Nanobody mutations against a PqqD family protein

The target is a PqqD family protein from Bacillota.

Target sequence: MKLKNEFITYNTDDRQIMVATDTKLFSGLVKSNETAAFIIDCLKEETDEDSIIEKMLQEYDAPREVIAKDVHLVIEKLKGINAIDA

Starting nanobody, numbered sequentially along the chain: QVQLQESGGGLVQPGGSLRLSCAASGSGSISGTMGWYRQPPGKQREWVATIYGRFLEMYADSVKGRFAISRDNAKNTVYLQMNDLKPEDTAVYYCNAEEDGEDSWGQGTQVTVSS

Co-folded model of the target and the binder:
Amino acid sequence: MKLKNEFITYNTDDRQIMVATDTKLFSGLVKSNETAAFIIDCLKEETDEDSIIEKMLQEYDAPREVIAKDVHLVIEKLKGINAIDA
Amino acid sequence: QVQLQESGGGLVQPGGSLRLSCAASGSGSISGTMGWYRQPPGKQREWVATIYGRFLEMYADSVKGRFAISRDNAKNTVYLQMNDLKPEDTAVYYCNAEEDGEDSWGQGTQVTVSS
Repeated sequence: MKLKNEFITYNTDDRQIMVATDTKLFSGLVKSNETAAFIIDCLKEETDEDSIIEKMLQEYDAPREVIAKDVHLVIEKLKGINAIDA
Repeated sequence: QVQLQESGGGLVQPGGSLRLSCAASGSGSISGTMGWYRQPPGKQREWVATIYGRFLEMYADSVKGRFAISRDNAKNTVYLQMNDLKPEDTAVYYCNAEEDGEDSWGQGTQVTVSS
């Protein structure tokens, strides 16, 4: 899976902002915290949930079960706005 | 099912601000997906903003940069801060909660932006 090329991100001091260049895909704005931004950045290259979870385990001191739930939630919401190429 | 009660609507001048609140009660928490929708006079209900846990906030283009959604888990409440209000923002605003594929809706609160 990979973030669609039409979705572009911009980092501010404390948030990541994402918009779609094709408003037919998504007509809005996404604000992400640090955790969601990390997951979204992983999706800029072809990947899967397990690979993202492993990368997060290297960067965060949290139980695998918590990380896996967070990764799944973010990916499902991105799919809901048509941001993911399966 | 969670029960939702909106408050904070009213009459405001263009350029003004309002803060809407959505208090949740019943058998659930607001840890999942919460959002705001609005129905302008004579139009269909439209999406305004959504908050997903602590991770993501999403905004419709019509309100981006002016509205902010937030949550207070200790009070089981979701807020919509509305700044730089315009006549086009006049609508009944509805709070929504989604849990396990089921939607809960509040009764709505009227926001009127008029000089």

None of these binders has been made or assayed, so every structure and outcome is a computed prediction.

The starting nanobody is our first reference, and we begin with Tyr52Asn/Phe55Arg/Leu56Phe/Tyr59Thr, all in CDR2. On the target, these positions touch Lys77 (from 52), Thr35, Asp70 and Val74 (from 55), Ser32 and Ala36 (from 56), and Lys31 (from 59). The modelled interface deteriorates sharply. No reliable docking emerges, so we cannot single out a cause.

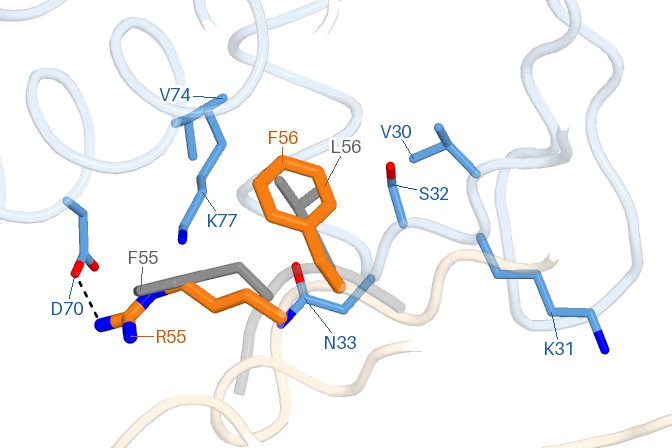
Phe55Arg and Leu56Phe near target Ser32, Asn33 and Val74, with old side chains gray, new ones orange and target residues blue. Dashes in these pictures mark polar contacts in a single prediction; the text follows the consensus of the predictions, so the two can differ.

Next comes Phe55Tyr/Tyr59Trp. Besides their side-chain contacts, these positions make backbone hydrogen bonds to target Asn33 and Leu29, respectively. The model finds this design less likely to bind. Both bonds survive and Trp59 adds packing on target Leu29, but Tyr55 leaves target Val74 and hydrogen-bonds to Asp70, which loses its salt bridge with binder Arg54. That exchange may be costly, though Trp59 could also contribute.

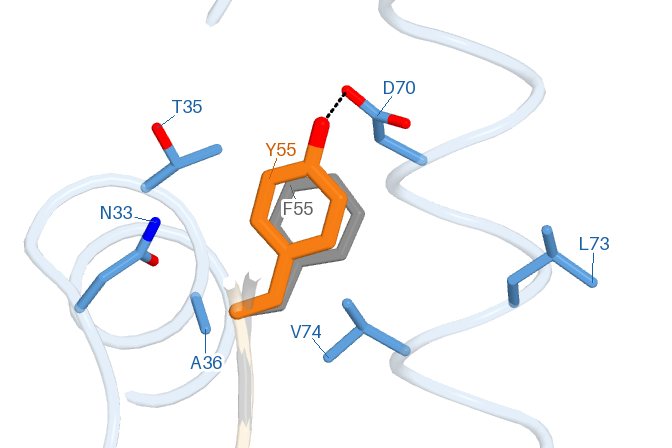
Phe55Tyr with target Asn33, Asp70 and Val74.

Tyr52Asp/Phe55Tyr/Glu57Lys/Tyr59Val revisits three positions and adds Glu57, which forms a salt bridge with target Arg15. Binding becomes far less likely, by the model, and the nanobody's placement is uncertain. A lysine facing arginine could turn attraction into repulsion, but it is only one of several suspects.

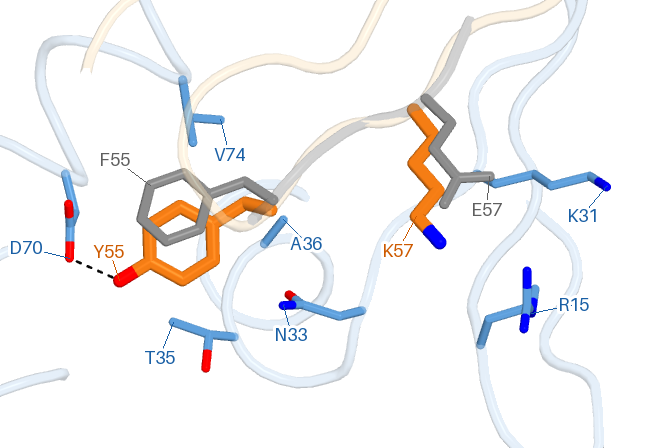
Phe55Tyr and Glu57Lys with target Arg15, Lys31 and Asp70.

With Phe55Leu/Tyr59Glu, we replace the rings lying against target Val74 and Lys31. The modelled interface improves, and this becomes the reference. Leu55 keeps the old contacts and also reaches target Ala36 and Leu73, suggesting that a branched aliphatic group fits between these helices better than a flat ring. Glu59 forms a salt bridge with target Lys31, while binder Thr33 loses its hydrogen bond to target Lys77. This trial alone cannot divide the credit.

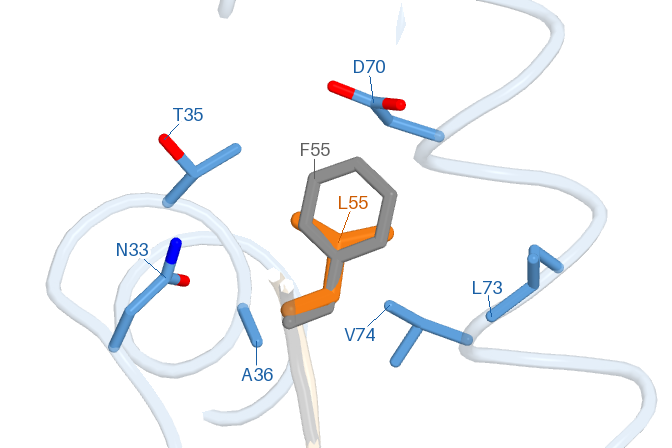
Phe55Leu among target Thr35, Ala36, Leu73 and Val74.

Leu55Asp puts a carboxylate where leucine touches target Thr35, Ala36, Asp70, Leu73 and Val74. The model predicts a large drop in the likelihood of binding. Asp55 merely rests against target Asn33, and even the backbone bond is gone. A negative charge is probably unwelcome in a mostly nonpolar site bordered by another aspartate.

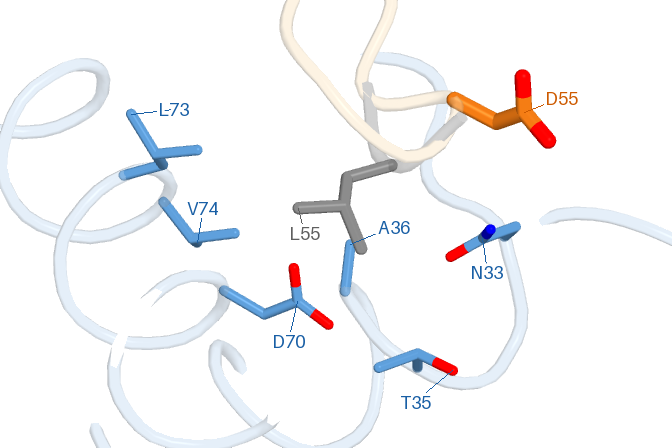
Leu55Asp with target Asn33, Asp70 and Val74.

Further along CDR2, Met58Leu changes a side chain that rests on target Val30 and Ile81. The modelled interface is about as good as before, and we keep methionine. Leucine retains Val30 but loses Ile81, so a similarly sized hydrophobic residue appears to suffice.

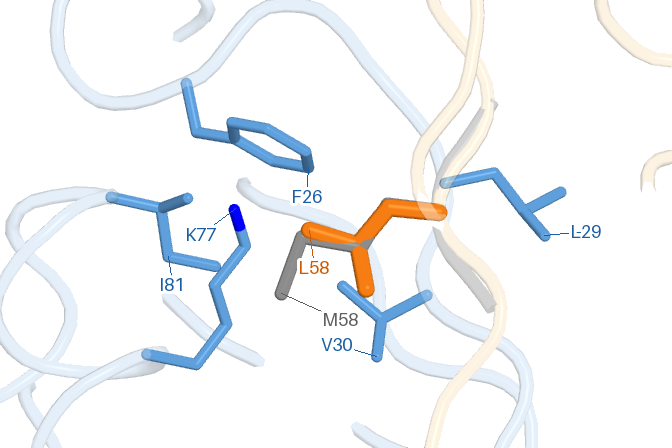
Met58Leu with target Val30 and Ile81.

Arg54Asp reverses a charge in CDR2. In the current reference, Arg54 contributes only a backbone hydrogen bond to target Asn33. Binding is about equally likely, by the model, so the reference stands. The bond persists, which probably explains why the side chain matters so little.

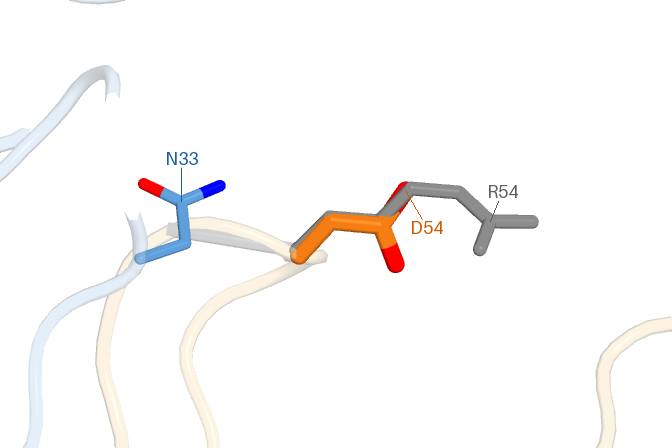
Arg54Asp beside target Asn33.

Now take Tyr52Trp/Leu55Trp/Glu59Tyr/Glu98Gly. Tyr52 leans on target Lys77, Leu55 sits between the helices, Glu59 pairs with target Lys31, and Glu98 in CDR3 just grazes Lys77. The modelled interface deteriorates greatly. Trp52 spreads onto target Leu73 and Val74, while Trp55 gives up both, along with Ala36. Tyr59 packs on Lys31, and Gly98 makes no lasting contact. The two tryptophans may crowd each other, although neither is tested alone.

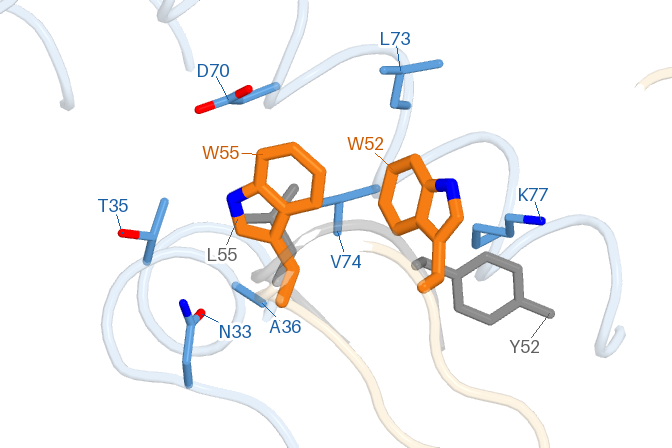
Leu55Trp and Tyr52Trp with target Leu73, Val74 and Lys77.

Met58Phe/Glu98Trp places aromatic rings at the contact with target Val30 and Ile81 and at the glancing contact with Lys77. This design is much less likely to bind, by the model. Phe58 touches all three residues, whereas Trp98 finds no stable partner. The contacts do not explain the loss, though a rigid ring at 58 may fit poorly.

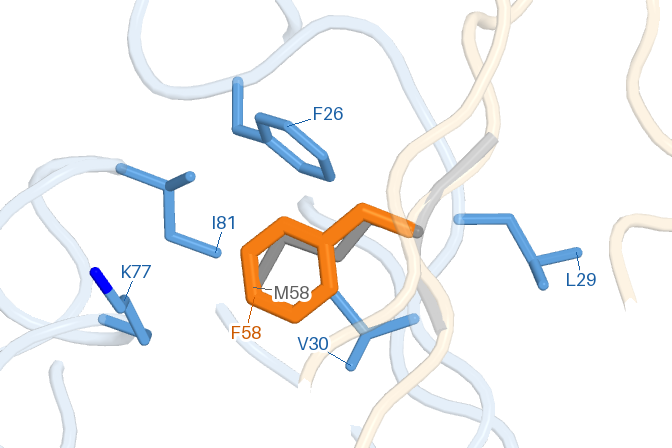
Met58Phe with target Val30, Lys77 and Ile81.

Glu59Tyr, on its own, restores the original residue at the cost of the salt bridge to target Lys31. The model judges binding more likely, and we have a new reference. Tyr59 keeps the backbone bond to target Leu29 and packs on Lys31, perhaps because covering the lysine's hydrocarbon stem is worth more than an exposed ion pair. Only Phe55Leu now separates us from the start, so the earlier gain belongs to the leucine.

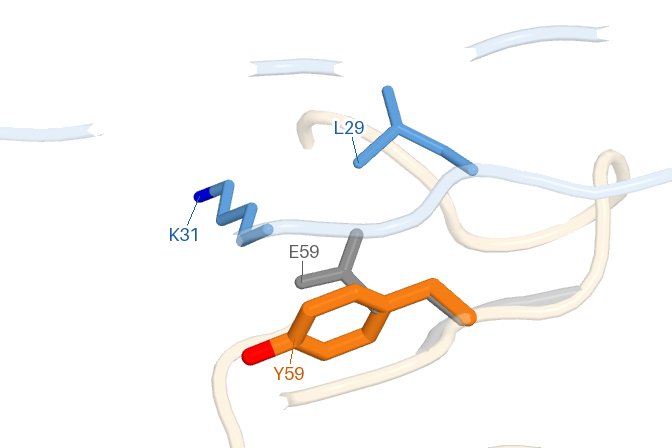
Glu59Tyr with target Leu29 and Lys31.

In Tyr52Trp/Met58Trp, both original residues touch target Lys77, and the methionine also touches Val30 and Ile81. Here the modelled interface suffers a large deterioration. The tryptophans keep those contacts, Trp52 adds target Leu73, and binder Thr33 regains its bond to Lys77. But binder Leu55 loses target Ala36, Leu73 and Val74, as though the extra bulk lifts it out of its site.

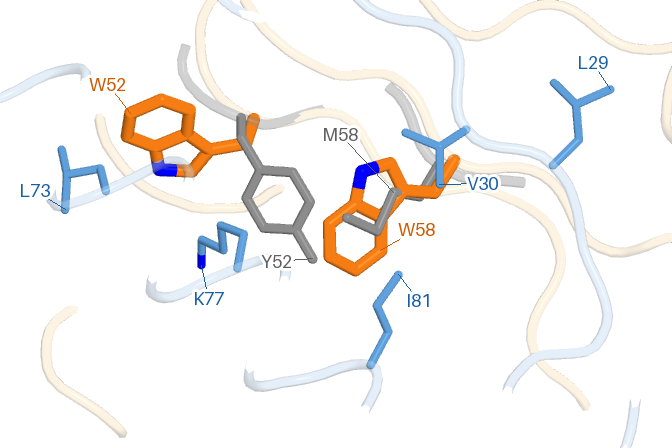
Met58Trp and Tyr52Trp with target Val30, Leu73, Lys77 and Ile81.

Tyr59Gln swaps the ring on target Lys31 for a neutral amide. By the model, the nanobody is less likely to bind. Gln59 holds the backbone bond but packs on target Leu29 instead of Lys31, and binder Leu56 loses touch with target Lys77. Leaving Lys31 uncovered is a plausible cause.

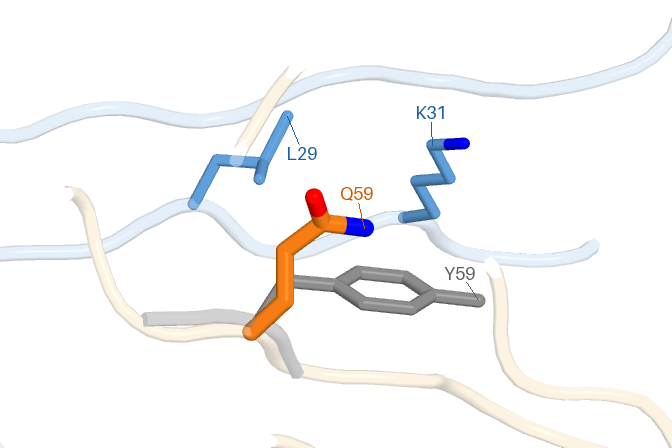
Tyr59Gln with target Leu29 and Lys31.

Tyr59Phe removes just the hydroxyl from that same ring on target Lys31. The modelled interface is essentially unchanged, and tyrosine stays. Phenylalanine makes the same contacts, suggesting that the ring does the work.

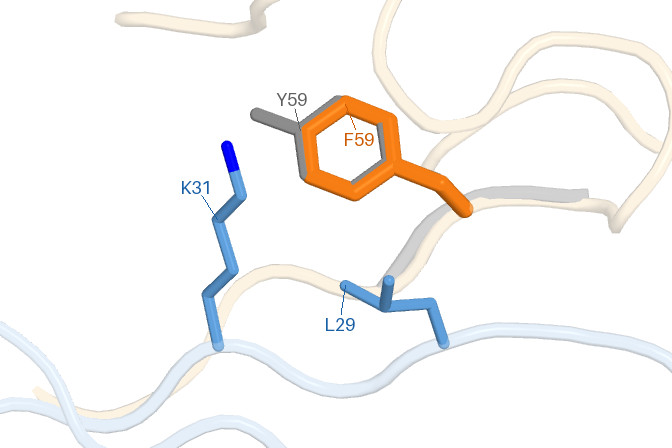
Tyr59Phe with target Leu29 and Lys31.

Gly32Lys/Thr33Asp/Gly53Leu/Arg54Asp spans CDR1 and CDR2. Neither glycine holds a target contact, Thr33 only brushes target Lys77, and Arg54 has its backbone bond to target Asn33. The modelled interface improves, and all four mutations enter the reference. Asp33 forms a salt bridge with target Lys77. Leu53 packs on target Leu73, which Lys32 skims and binder Leu55 now releases, while Asp54 keeps the backbone bond. Since Arg54Asp alone made little difference, the new salt bridge and packing are the likelier contributors, but neither is isolated.

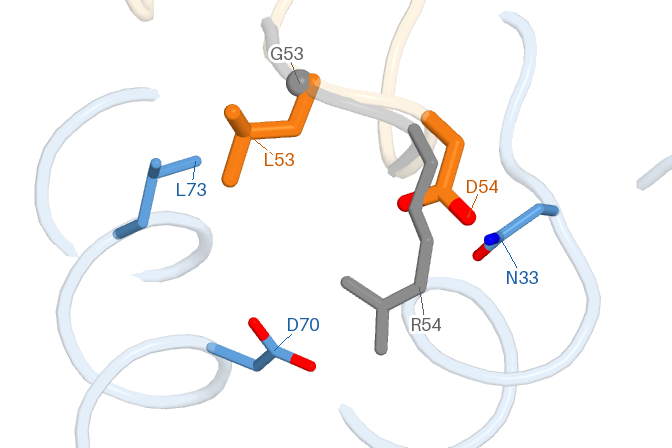
Arg54Asp and Gly53Leu with target Asn33, Asp70 and Leu73.

Ser31Ile alters a CDR1 residue with no persistent target contact. The predicted likelihood of binding hardly moves, and we retain serine. Isoleucine makes no contact either, so its extra hydrophobic surface presumably goes unused.

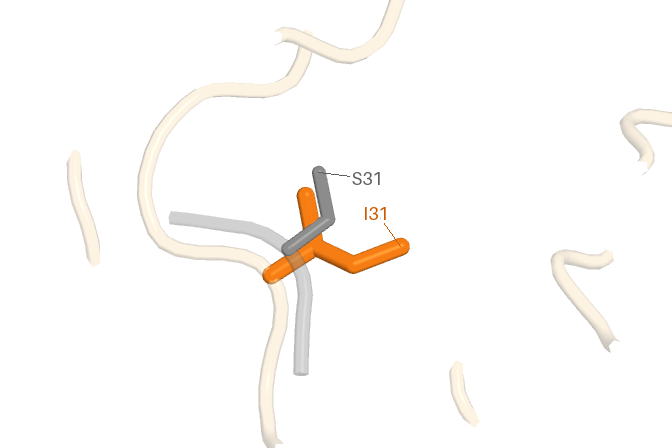
Ser31Ile, with no target residue near enough to draw.

Glu102Val/Asp103Thr removes two acidic side chains from CDR3, neither engaged with the target. The modelled interface holds level, and the reference is unchanged. Both replacements also stay clear, suggesting that this stretch contributes little directly.

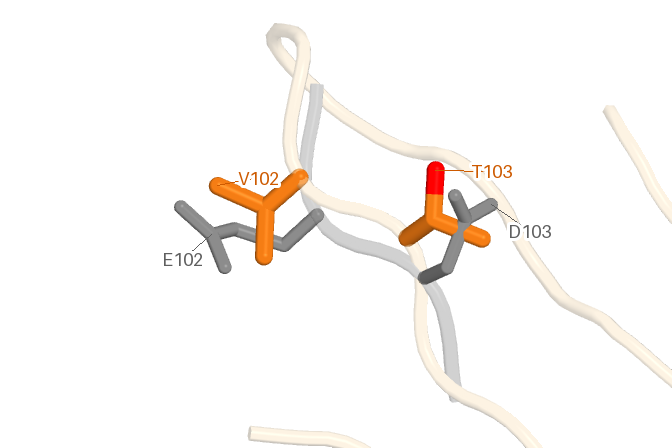
Glu102Val and Asp103Thr, with no target residue in range.

Tyr59Arg exchanges the ring on target Lys31 for a positively charged side chain. Binding is far less likely, by the model. The backbone bond to target Leu29 survives, and binder Glu57 and Asp61 pick up contacts, but Arg59 now sits close to Lys31. Repulsion between the two, together with the lost ring, probably accounts for the decline.

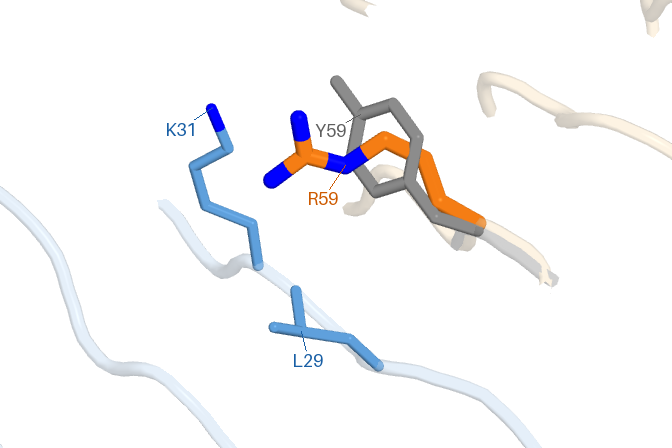
Tyr59Arg with target Leu29 and Lys31.

The best design overall therefore carries Gly32Lys/Thr33Asp/Gly53Leu/Arg54Asp/Phe55Leu. Its interface is modelled with confidence, and by the model it is far more likely to bind than the starting nanobody.

Final sequence: QVQLQESGGGLVQPGGSLRLSCAASGSGSISKDMGWYRQPPGKQREWVATIYLDLLEMYADSVKGRFAISRDNAKNTVYLQMNDLKPEDTAVYYCNAEEDGEDSWGQGTQVTVSS

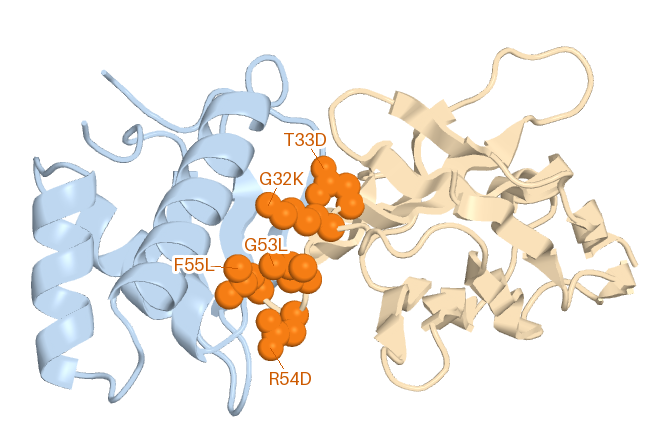
The final complex, with the target pale blue, the binder pale orange and side chains that differ from the start as orange spheres.

So what does this target want? The predictions favor a CDR2 that runs along its strand, with backbone hydrogen bonds from binder positions 55, 57 and 59 to target Asn33, Lys31 and Leu29. Against the helices, they favor leucine at 55, supported by Tyr52 and Leu56. At 58, methionine or leucine suits target Val30. At 59, tyrosine or phenylalanine on target Lys31 does better than glutamate or glutamine.

The best model also pairs binder Asp33 with target Lys77 and sets binder Leu53 on target Leu73, features favored as part of a group. Binder Glu57 meets target Arg15, while framework residues Trp47, Asp61 and Lys64 contact the target's stretch from Phe26 to Leu29, although none of these is varied alone. Binder positions 31, 54, 102 and 103 tolerate the replacements tried.

The predictions argue against aspartate at 55 and arginine at 59, and, less directly, against bulkier rings at 52, 55 and 58, which appear only in combinations. They favor side chains that fit the available space and avoid like charges, while leaving the backbone pairing intact.